# Nanobody swaps against a SpoVG family protein

The target was a septation protein of the SpoVG family from Candidatus Pseudoruminococcus.

Target sequence: MTITDIVIETEEVQNAKPQRRLAKARIVIDGSLKINDIQILKNNKRMFVEFPCPQGNSSNPYIIPLNRNIRAYIEREIIGKYLSERKWHNDMS

Starting nanobody, numbered sequentially along its chain: QVQLQESGGGLVQAGGSLRLSCAASGSSLSIYIGGWYRQAPGKEREFVAAINDKGKINYADSVKGRFTISRDNAKNTVYLQMNSLKPEDTAVYYCAVSLSKKIIRIYWGQGTQVTVSS

Computed backbone of the complex, before any changes:
Amino acid sequence: MTITDIVIETEEVQNAKPQRRLAKARIVIDGSLKINDIQILKNNKRMFVEFPCPQGNSSNPYIIPLNRNIRAYIEREIIGKYLSERKWHNDMS
Amino acid sequence: QVQLQESGGGLVQAGGSLRLSCAASGSSLSIYIGGWYRQAPGKEREFVAAINDKGKINYADSVKGRFTISRDNAKNTVYLQMNSLKPEDTAVYYCAVSLSKKIIRIYWGQGTQVTVSS
Repeated sequence: MTITDIVIETEEVQNAKPQRRLAKARIVIDGSLKINDIQILKNNKRMFVEFPCPQGNSSNPYIIPLNRNIRAYIEREIIGKYLSERKWHNDMS
Repeated sequence: QVQLQESGGGLVQAGGSLRLSCAASGSSLSIYIGGWYRQAPGKEREFVAAINDKGKINYADSVKGRFTISRDNAKNTVYLQMNSLKPEDTAVYYCAVSLSKKIIRIYWGQGTQVTVSS
């Protein structure tokens, strides 16, 4: 499985606690499937992603990775791209 | 919806010069950070140069002394003057722009091909 075309859209700093929404992402899987509206979040210990879900119902996402390794891979690629772009912005501030 | 208009690419002989431009439109915000990345076939996208709103400039070591980044705030445009071009500078060059110190949102251009023949 190959992830391409990772696009990150950072949002304004949010005051939400205990989790903070940092950005949204969209990706293309195997050049064939686009997933929009993946959220990048941070709690006190780690950064993670949430797949798109119905408004107000995060327990039932529209897209569910059925394999822990695949979920971890998608998360690592998205977060890696976000951190790279954040580093560029911070280094130039 | 922010739009970046890149121009200035093309084919040039080794030792020649090109000037890339990247103009941001579709927003009332001025460029906070503007810069350039490049990607050669089979390689990872790499940093080339960046400039912020106070004139802080960074260059990749491979282009120092040959490339000059500048900006025109009235035109909301970033420029990359590329001199003494080498075949290894051949790549697609991508403009990267941030419009806000507070919001980390990077807008990417579509890319412009630069080809340096020996």

All structures here were generated by a model, and every effect on binding was predicted from them rather than measured.

## Y32H/I103R

Y32H/I103R scored about level with the starting nanobody, which remained the baseline. The swaps put a smaller ring in CDR1 and a positive charge in CDR3. Neither design had a reliable pose, so their contacts could not be compared.

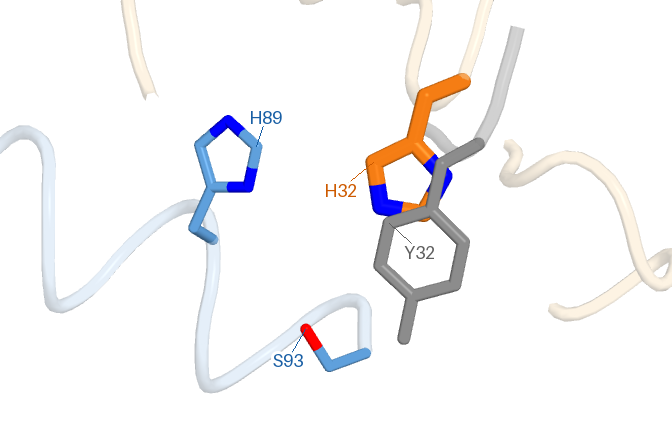
Binder swap Y32H is shown with the old side chain in gray, the new one in orange, and target H89 and S93 in blue. In every panel, a dashed line is a polar contact in that particular model; a bond that most other predictions lack is treated as absent in the text.

## I33S/I104Y

The calculation had no real preference for I33S/I104Y over the baseline. Trading isoleucines for a small polar residue in CDR1 and an aromatic one in CDR3 left the pose uncertain.

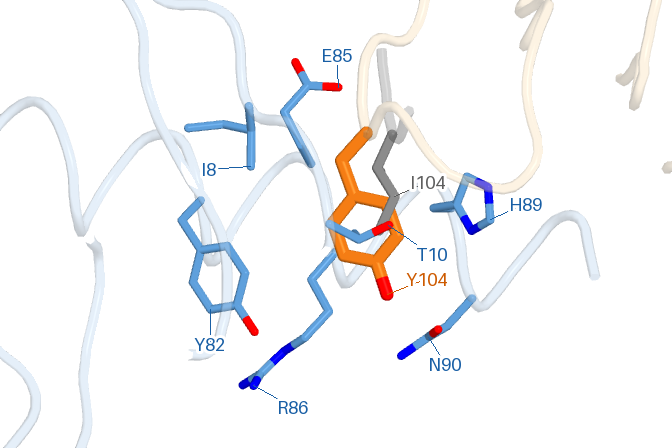
Binder swap I104Y is shown with target I8, T10, Y82, E85, R86, H89 and N90, the old binder overlaid on the new pose.

## Y32H/N52L

Y32H/N52L was predicted to impair binding. Alongside the CDR1 histidine, it replaced a hydrogen-bonding amide in CDR2 with a hydrocarbon. No dependable contacts were available to explain the drop.

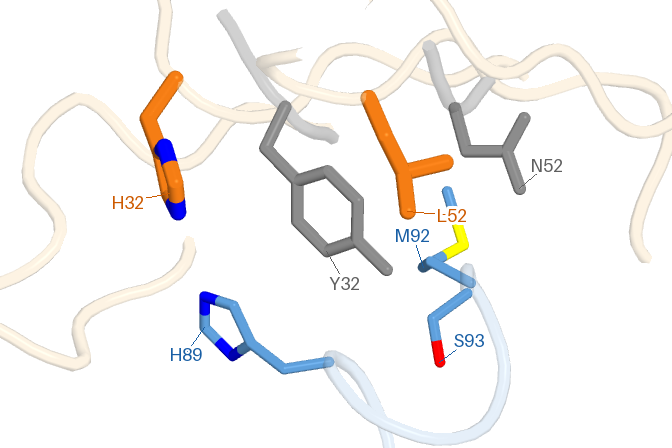
Binder swaps N52L and Y32H appear with target H89, M92 and S93.

## S98D/S100D

S98D/S100D left predicted binding essentially unchanged. Two added negative charges in CDR3 did not settle the nanobody on its target.

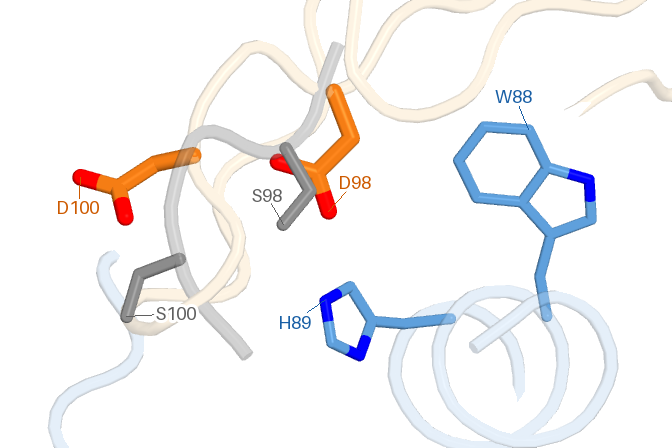
Binder swaps S98D and S100D appear with target W88 and H89.

## G35H/S98L

G35H/S98L scored below the baseline. Both swaps enlarged small residues, in CDR1 and CDR3 respectively. Crowding was possible, but the pose was too uncertain to show it.

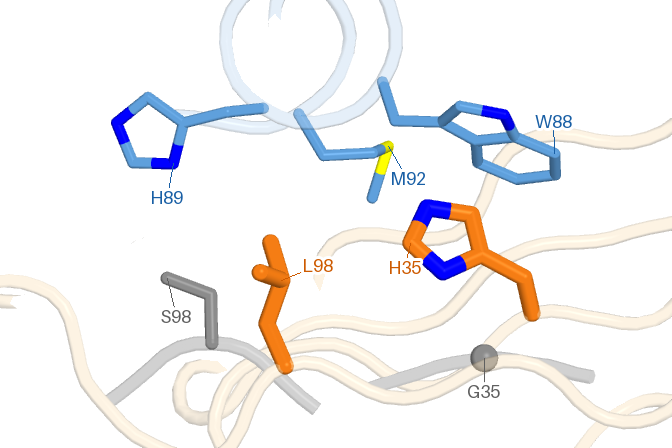
Binder swaps S98L and G35H are drawn with target W88, H89 and M92.

## Y32F/I104E

Y32F/I104E was neither favored nor disfavored. It removed a hydroxyl from CDR1 and made a hydrophobic CDR3 position acidic, with the binding mode still unresolved.

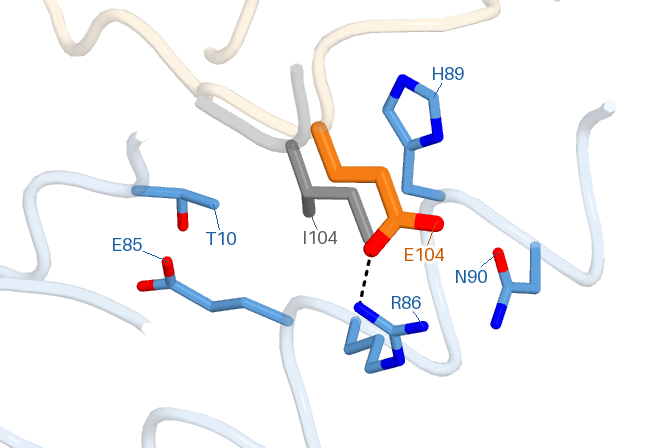
Binder swap I104E is drawn with target T10, E85, R86, H89 and N90.

## I33L/G34F

I33L/G34F was predicted to bind about as well as the baseline. Reshaping one CDR1 side chain and adding a ring next door produced no trustworthy pose.

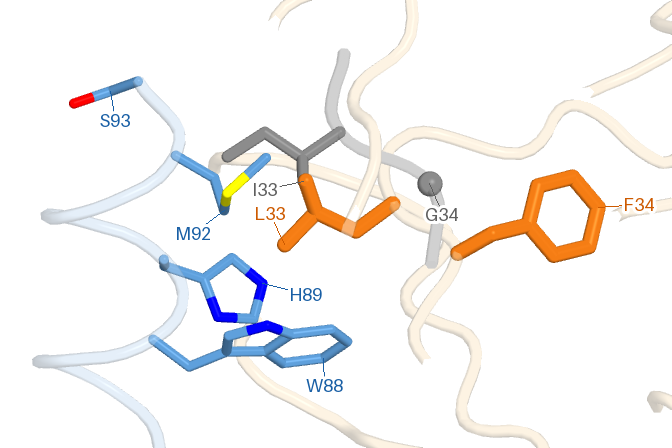
Binder swaps I33L and G34F are shown with target W88, H89, M92 and S93.

## I104H/I106Y

The calculation disfavored I104H/I106Y. Two branched aliphatic residues in CDR3 became more polar rings, but no reliable interface emerged to account for the loss.

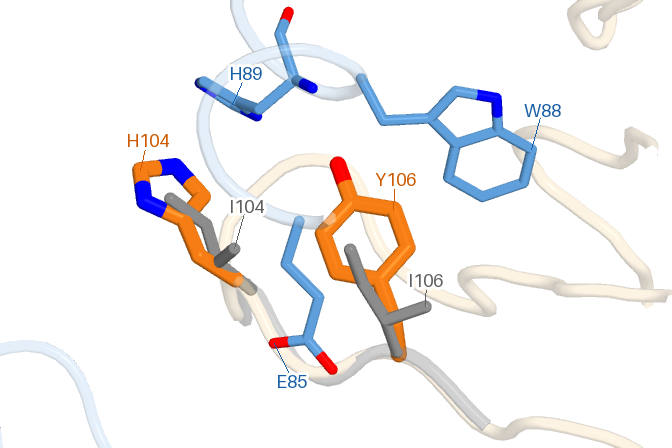
Binder swaps I104H and I106Y appear with target E85, W88 and H89, the old binder overlaid on the new pose.

## Y32G/S98R

Y32G/S98R was predicted to bind more weakly. CDR1 lost an aromatic side chain and CDR3 gained a long cationic one. With placement uncertain, neither could be singled out.

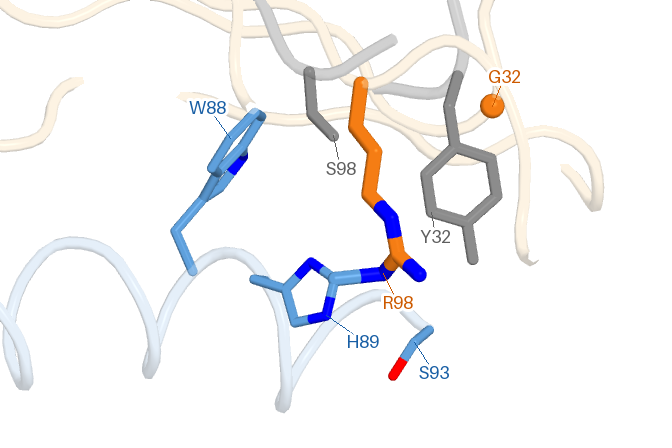
Binder swaps S98R and Y32G appear with target W88, H89 and S93.

## N52T/A96E

N52T/A96E also scored below the baseline. It shortened a polar CDR2 residue and placed a carboxylate at the base of CDR3, again without a pose firm enough to interpret.

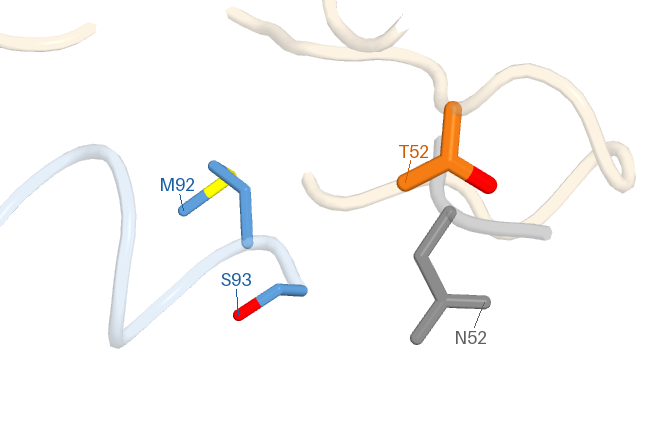
Binder swap N52T is drawn with target M92 and S93.

## A50L/N52F

A50L/N52F was disfavored by the calculation. Extra hydrophobic bulk in CDR2 failed to define an interface. Each mutant that replaced binder N52 had now scored lower, although always with a second swap present.

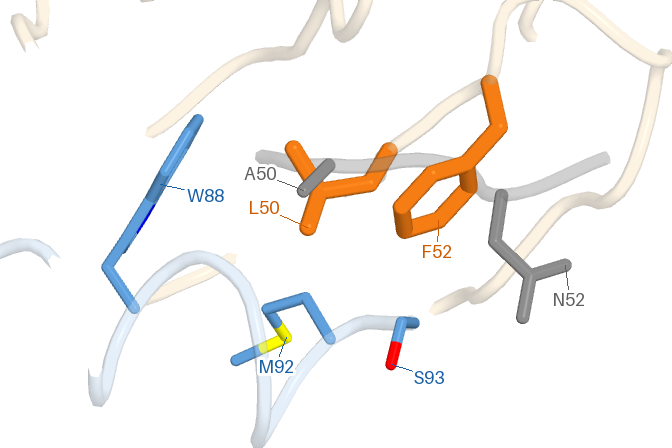
Binder swaps A50L and N52F are drawn with target W88, M92 and S93.

## Y32R/K56Y

Y32R/K56Y was predicted to impair binding. In effect, a positive charge moved from CDR2 to CDR1 while a tyrosine moved the other way. The pose stayed unresolved, and the baseline was still the starting sequence.

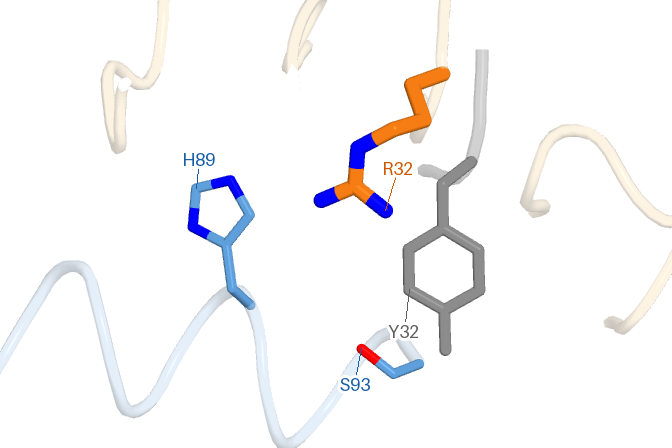
Binder swap Y32R is shown with target H89 and S93.

## L29S/I103T

L29S/I103T was predicted to improve binding and became the baseline. The nanobody now had a credible pose. Binder S29, in CDR1, made no consistent contact, while T103, in CDR3, only grazed target T10, E11, E12 and H89.

Such light contacts did not explain the gain. Either swap toward a small polar residue may have acted indirectly, through loop shape.

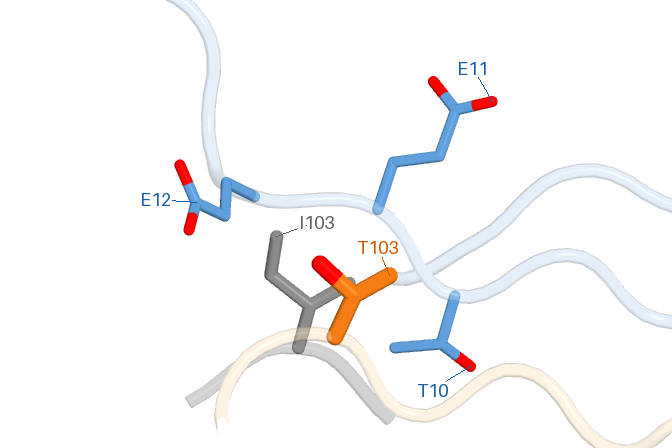
Binder swap I103T is shown with target T10, E11 and E12.

## R105W/I106T

R105W/I106T scored below the new baseline and was dropped. In CDR3, binder R105 had formed a salt bridge with target E9, though it lay near the like-charged target R26. Binder I106 had rested against E85 and W88 on the target's helix.

The mutant lost its defined pose. Tryptophan could not supply the charge pair, and threonine offered less nonpolar surface, so either swap might have been responsible.

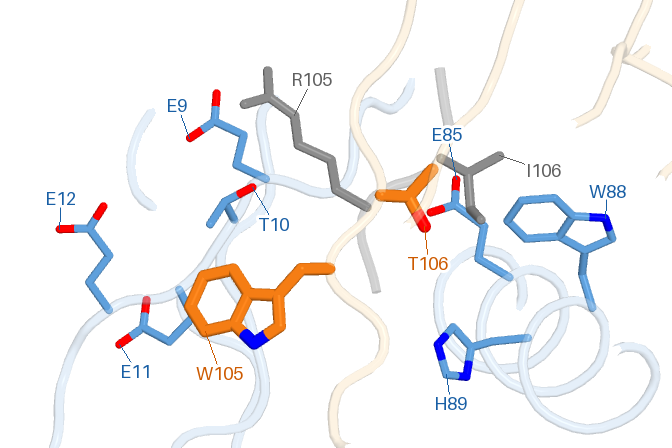
Binder swaps R105W and I106T appear with target E9, T10, E11, E12, E85, W88 and H89.

## T103I/I104L

T103I/I104L was predicted to bind far more tightly and took over as the baseline. It restored the original residue at binder position 103 and kept S29.

Binder I104 had made a backbone hydrogen bond to target T10 and packed against T10, R86 and H89. In a shifted pose, L104 paired backbone to backbone with target I8 and extended that packing to I8, Y82 and E85. Leucine branches farther from the backbone than isoleucine, which may have let it fit between the target's strand and helix. Binder I103 packed against target E9, replacing threonine's glancing contacts.

Elsewhere, binder Y37 gained a hydrogen bond to target W88, and binder K56 gained one to the backbone of target S93, while binder Y32 lost its bond to S93. Binder A50 and F47 left target W88, with F47 moving onto target M92. The gain belonged to both swaps together with this rearrangement.

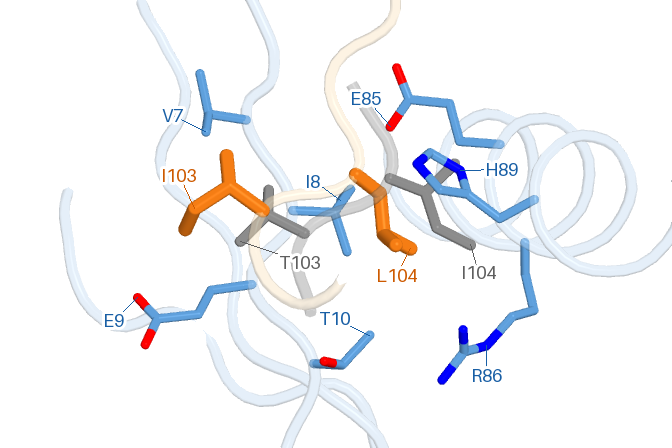
Binder swaps I104L and T103I appear with target V7, I8, E9, T10, E85, R86 and H89, the old binder overlaid on the new pose.

## A50S/N58F

A50S/N58F scored about the same as the baseline and was not kept. In CDR2, A50 had packed against target M92, whereas serine only brushed it. Binder N58 had skimmed target D91 and M92, whereas phenylalanine packed against M92. One nonpolar contact with the methionine may simply have replaced another.

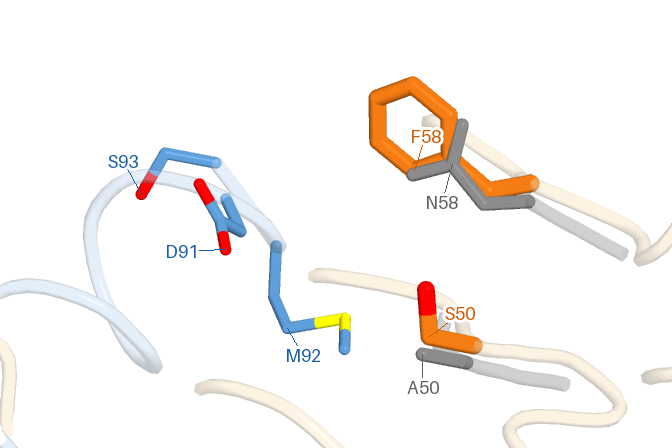
Binder swaps N58F and A50S are drawn with target D91, M92 and S93.

## L104D/I106F

L104D/I106F was strongly disfavored, and the pose was no longer reliable. Binder L104 had lain between the target's strand and helix, and I106 against target E85 and W88.

Aspartate would have put a short, charged group where leucine packed, close to the acidic target E85. That was a plausible cost, although the larger F106 could also have interfered. The earlier I104E mutant had tolerated an acid here, but its baseline had no defined interface to lose.

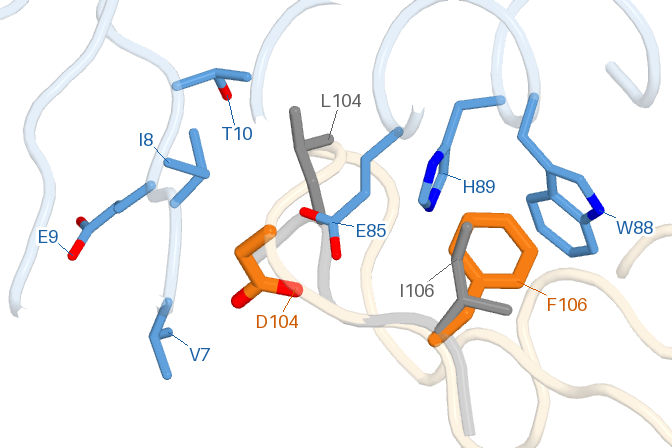
Binder swaps L104D and I106F are shown with target V7, I8, E9, T10, E85, W88 and H89, the mutant overlaid on the earlier pose.

## I103Y/L104I

I103Y/L104I scored far below the baseline. Binder Y103 gave up isoleucine's contact with target E9, instead packing against target T10 and E11 and hydrogen bonding to the T10 backbone. Binder I104 bonded through its backbone to target T10 and packed against R86 and H89, but lacked leucine's pairing with I8 and its wider packing.

The pose shifted back toward the earlier arrangement. Binder Y32 again bonded to target S93 and binder F47 returned to target W88, while binder K56 lost its bond to S93 and binder S98 left W88. This reversal suggested that leucine at 104 supported the preferred pose, though the tyrosine's effect could not be separated.

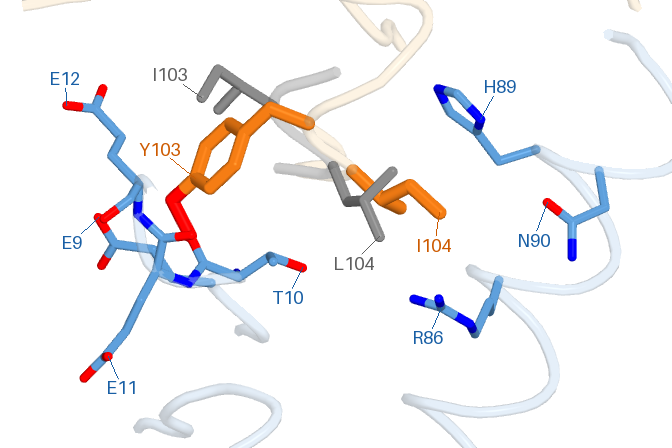
Binder swaps L104I and I103Y appear with target E9, T10, E11, E12, R86, H89 and N90, the old binder overlaid on the new pose.

## I33N/N58K

I33N/N58K was predicted to improve binding and was carried forward. In CDR1, I33 had packed against target W88, H89 and M92; asparagine kept W88 and M92. In CDR2, the faint contacts of N58 gave way to a hydrogen bond from K58 to the backbone of target D91, probably helped by lysine's reach.

Binder N52 also gained a hydrogen bond to the backbone of target M92, and the backbone of binder L104 gained one to target H89. Binder Y32 and S98 lost contacts with H89, and binder F47 left M92. The new bonds may have outweighed these losses, but neither swap was tested alone.

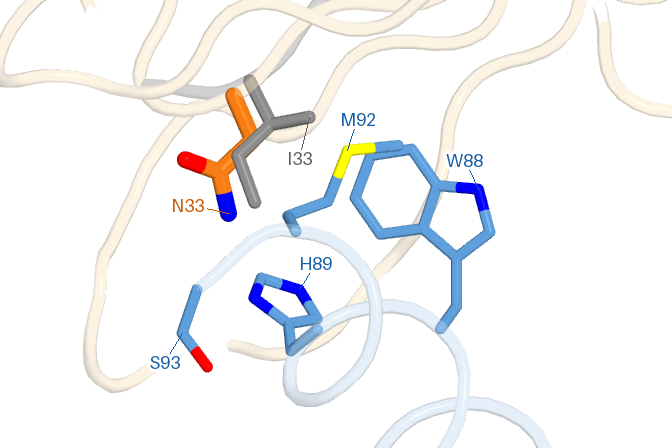
Binder swap I33N is drawn with target W88, H89, M92 and S93.

## The resulting design

The best design overall carried L29S/I33N/N58K/I104L. It scored far above the starting nanobody and had a confidently modelled interface.

Final sequence: QVQLQESGGGLVQAGGSLRLSCAASGSSSSIYNGGWYRQAPGKEREFVAAINDKGKIKYADSVKGRFTISRDNAKNTVYLQMNSLKPEDTAVYYCAVSLSKKILRIYWGQGTQVTVSS

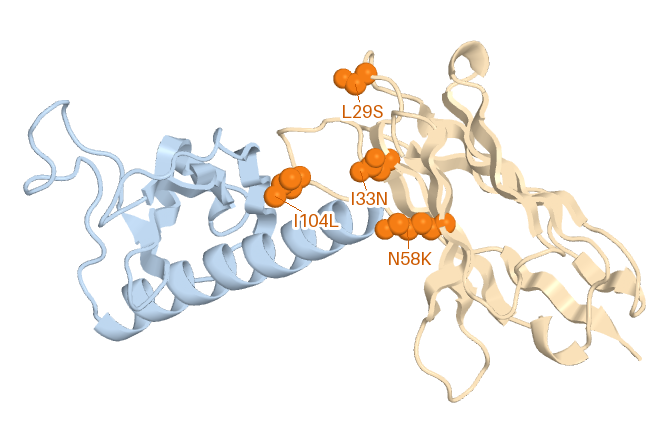
The whole complex is shown with the target in pale blue, the binder in pale orange, and side chains that differ from the start as orange spheres.

## What the predictions favored

The predictions favored a CDR3 that ran along the target's strand while also touching its helix. Binder K102 and L104 paired backbones with target T10 and I8, and binder I103 packed against E9 between them. Leucine was the preferred side chain at 104, reaching target Y82, E85, R86 and H89. Binder R105 supplied a positive charge for target D5 and a hydrogen bond to the I6 backbone.

Target W88 and M92 formed a second anchor, suited to small or medium side chains. Binder N33, A96, S98 and I106 packed against W88, with framework Y37 adding a hydrogen bond, and binder N33, A50 and N52 met M92. The backbone of target D91, M92 and S93 called for polar partners, supplied by binder K58, N52 and K56 respectively.

Once a pose was established, the calculation disfavored mutants that replaced binder L104 with aspartate or isoleucine, removed the charge of R105, or changed I106. Earlier mutants that replaced N52 or K56 also scored lower. Every swap was made in a pair, so these were cautions about combinations, and all remained untested by experiment.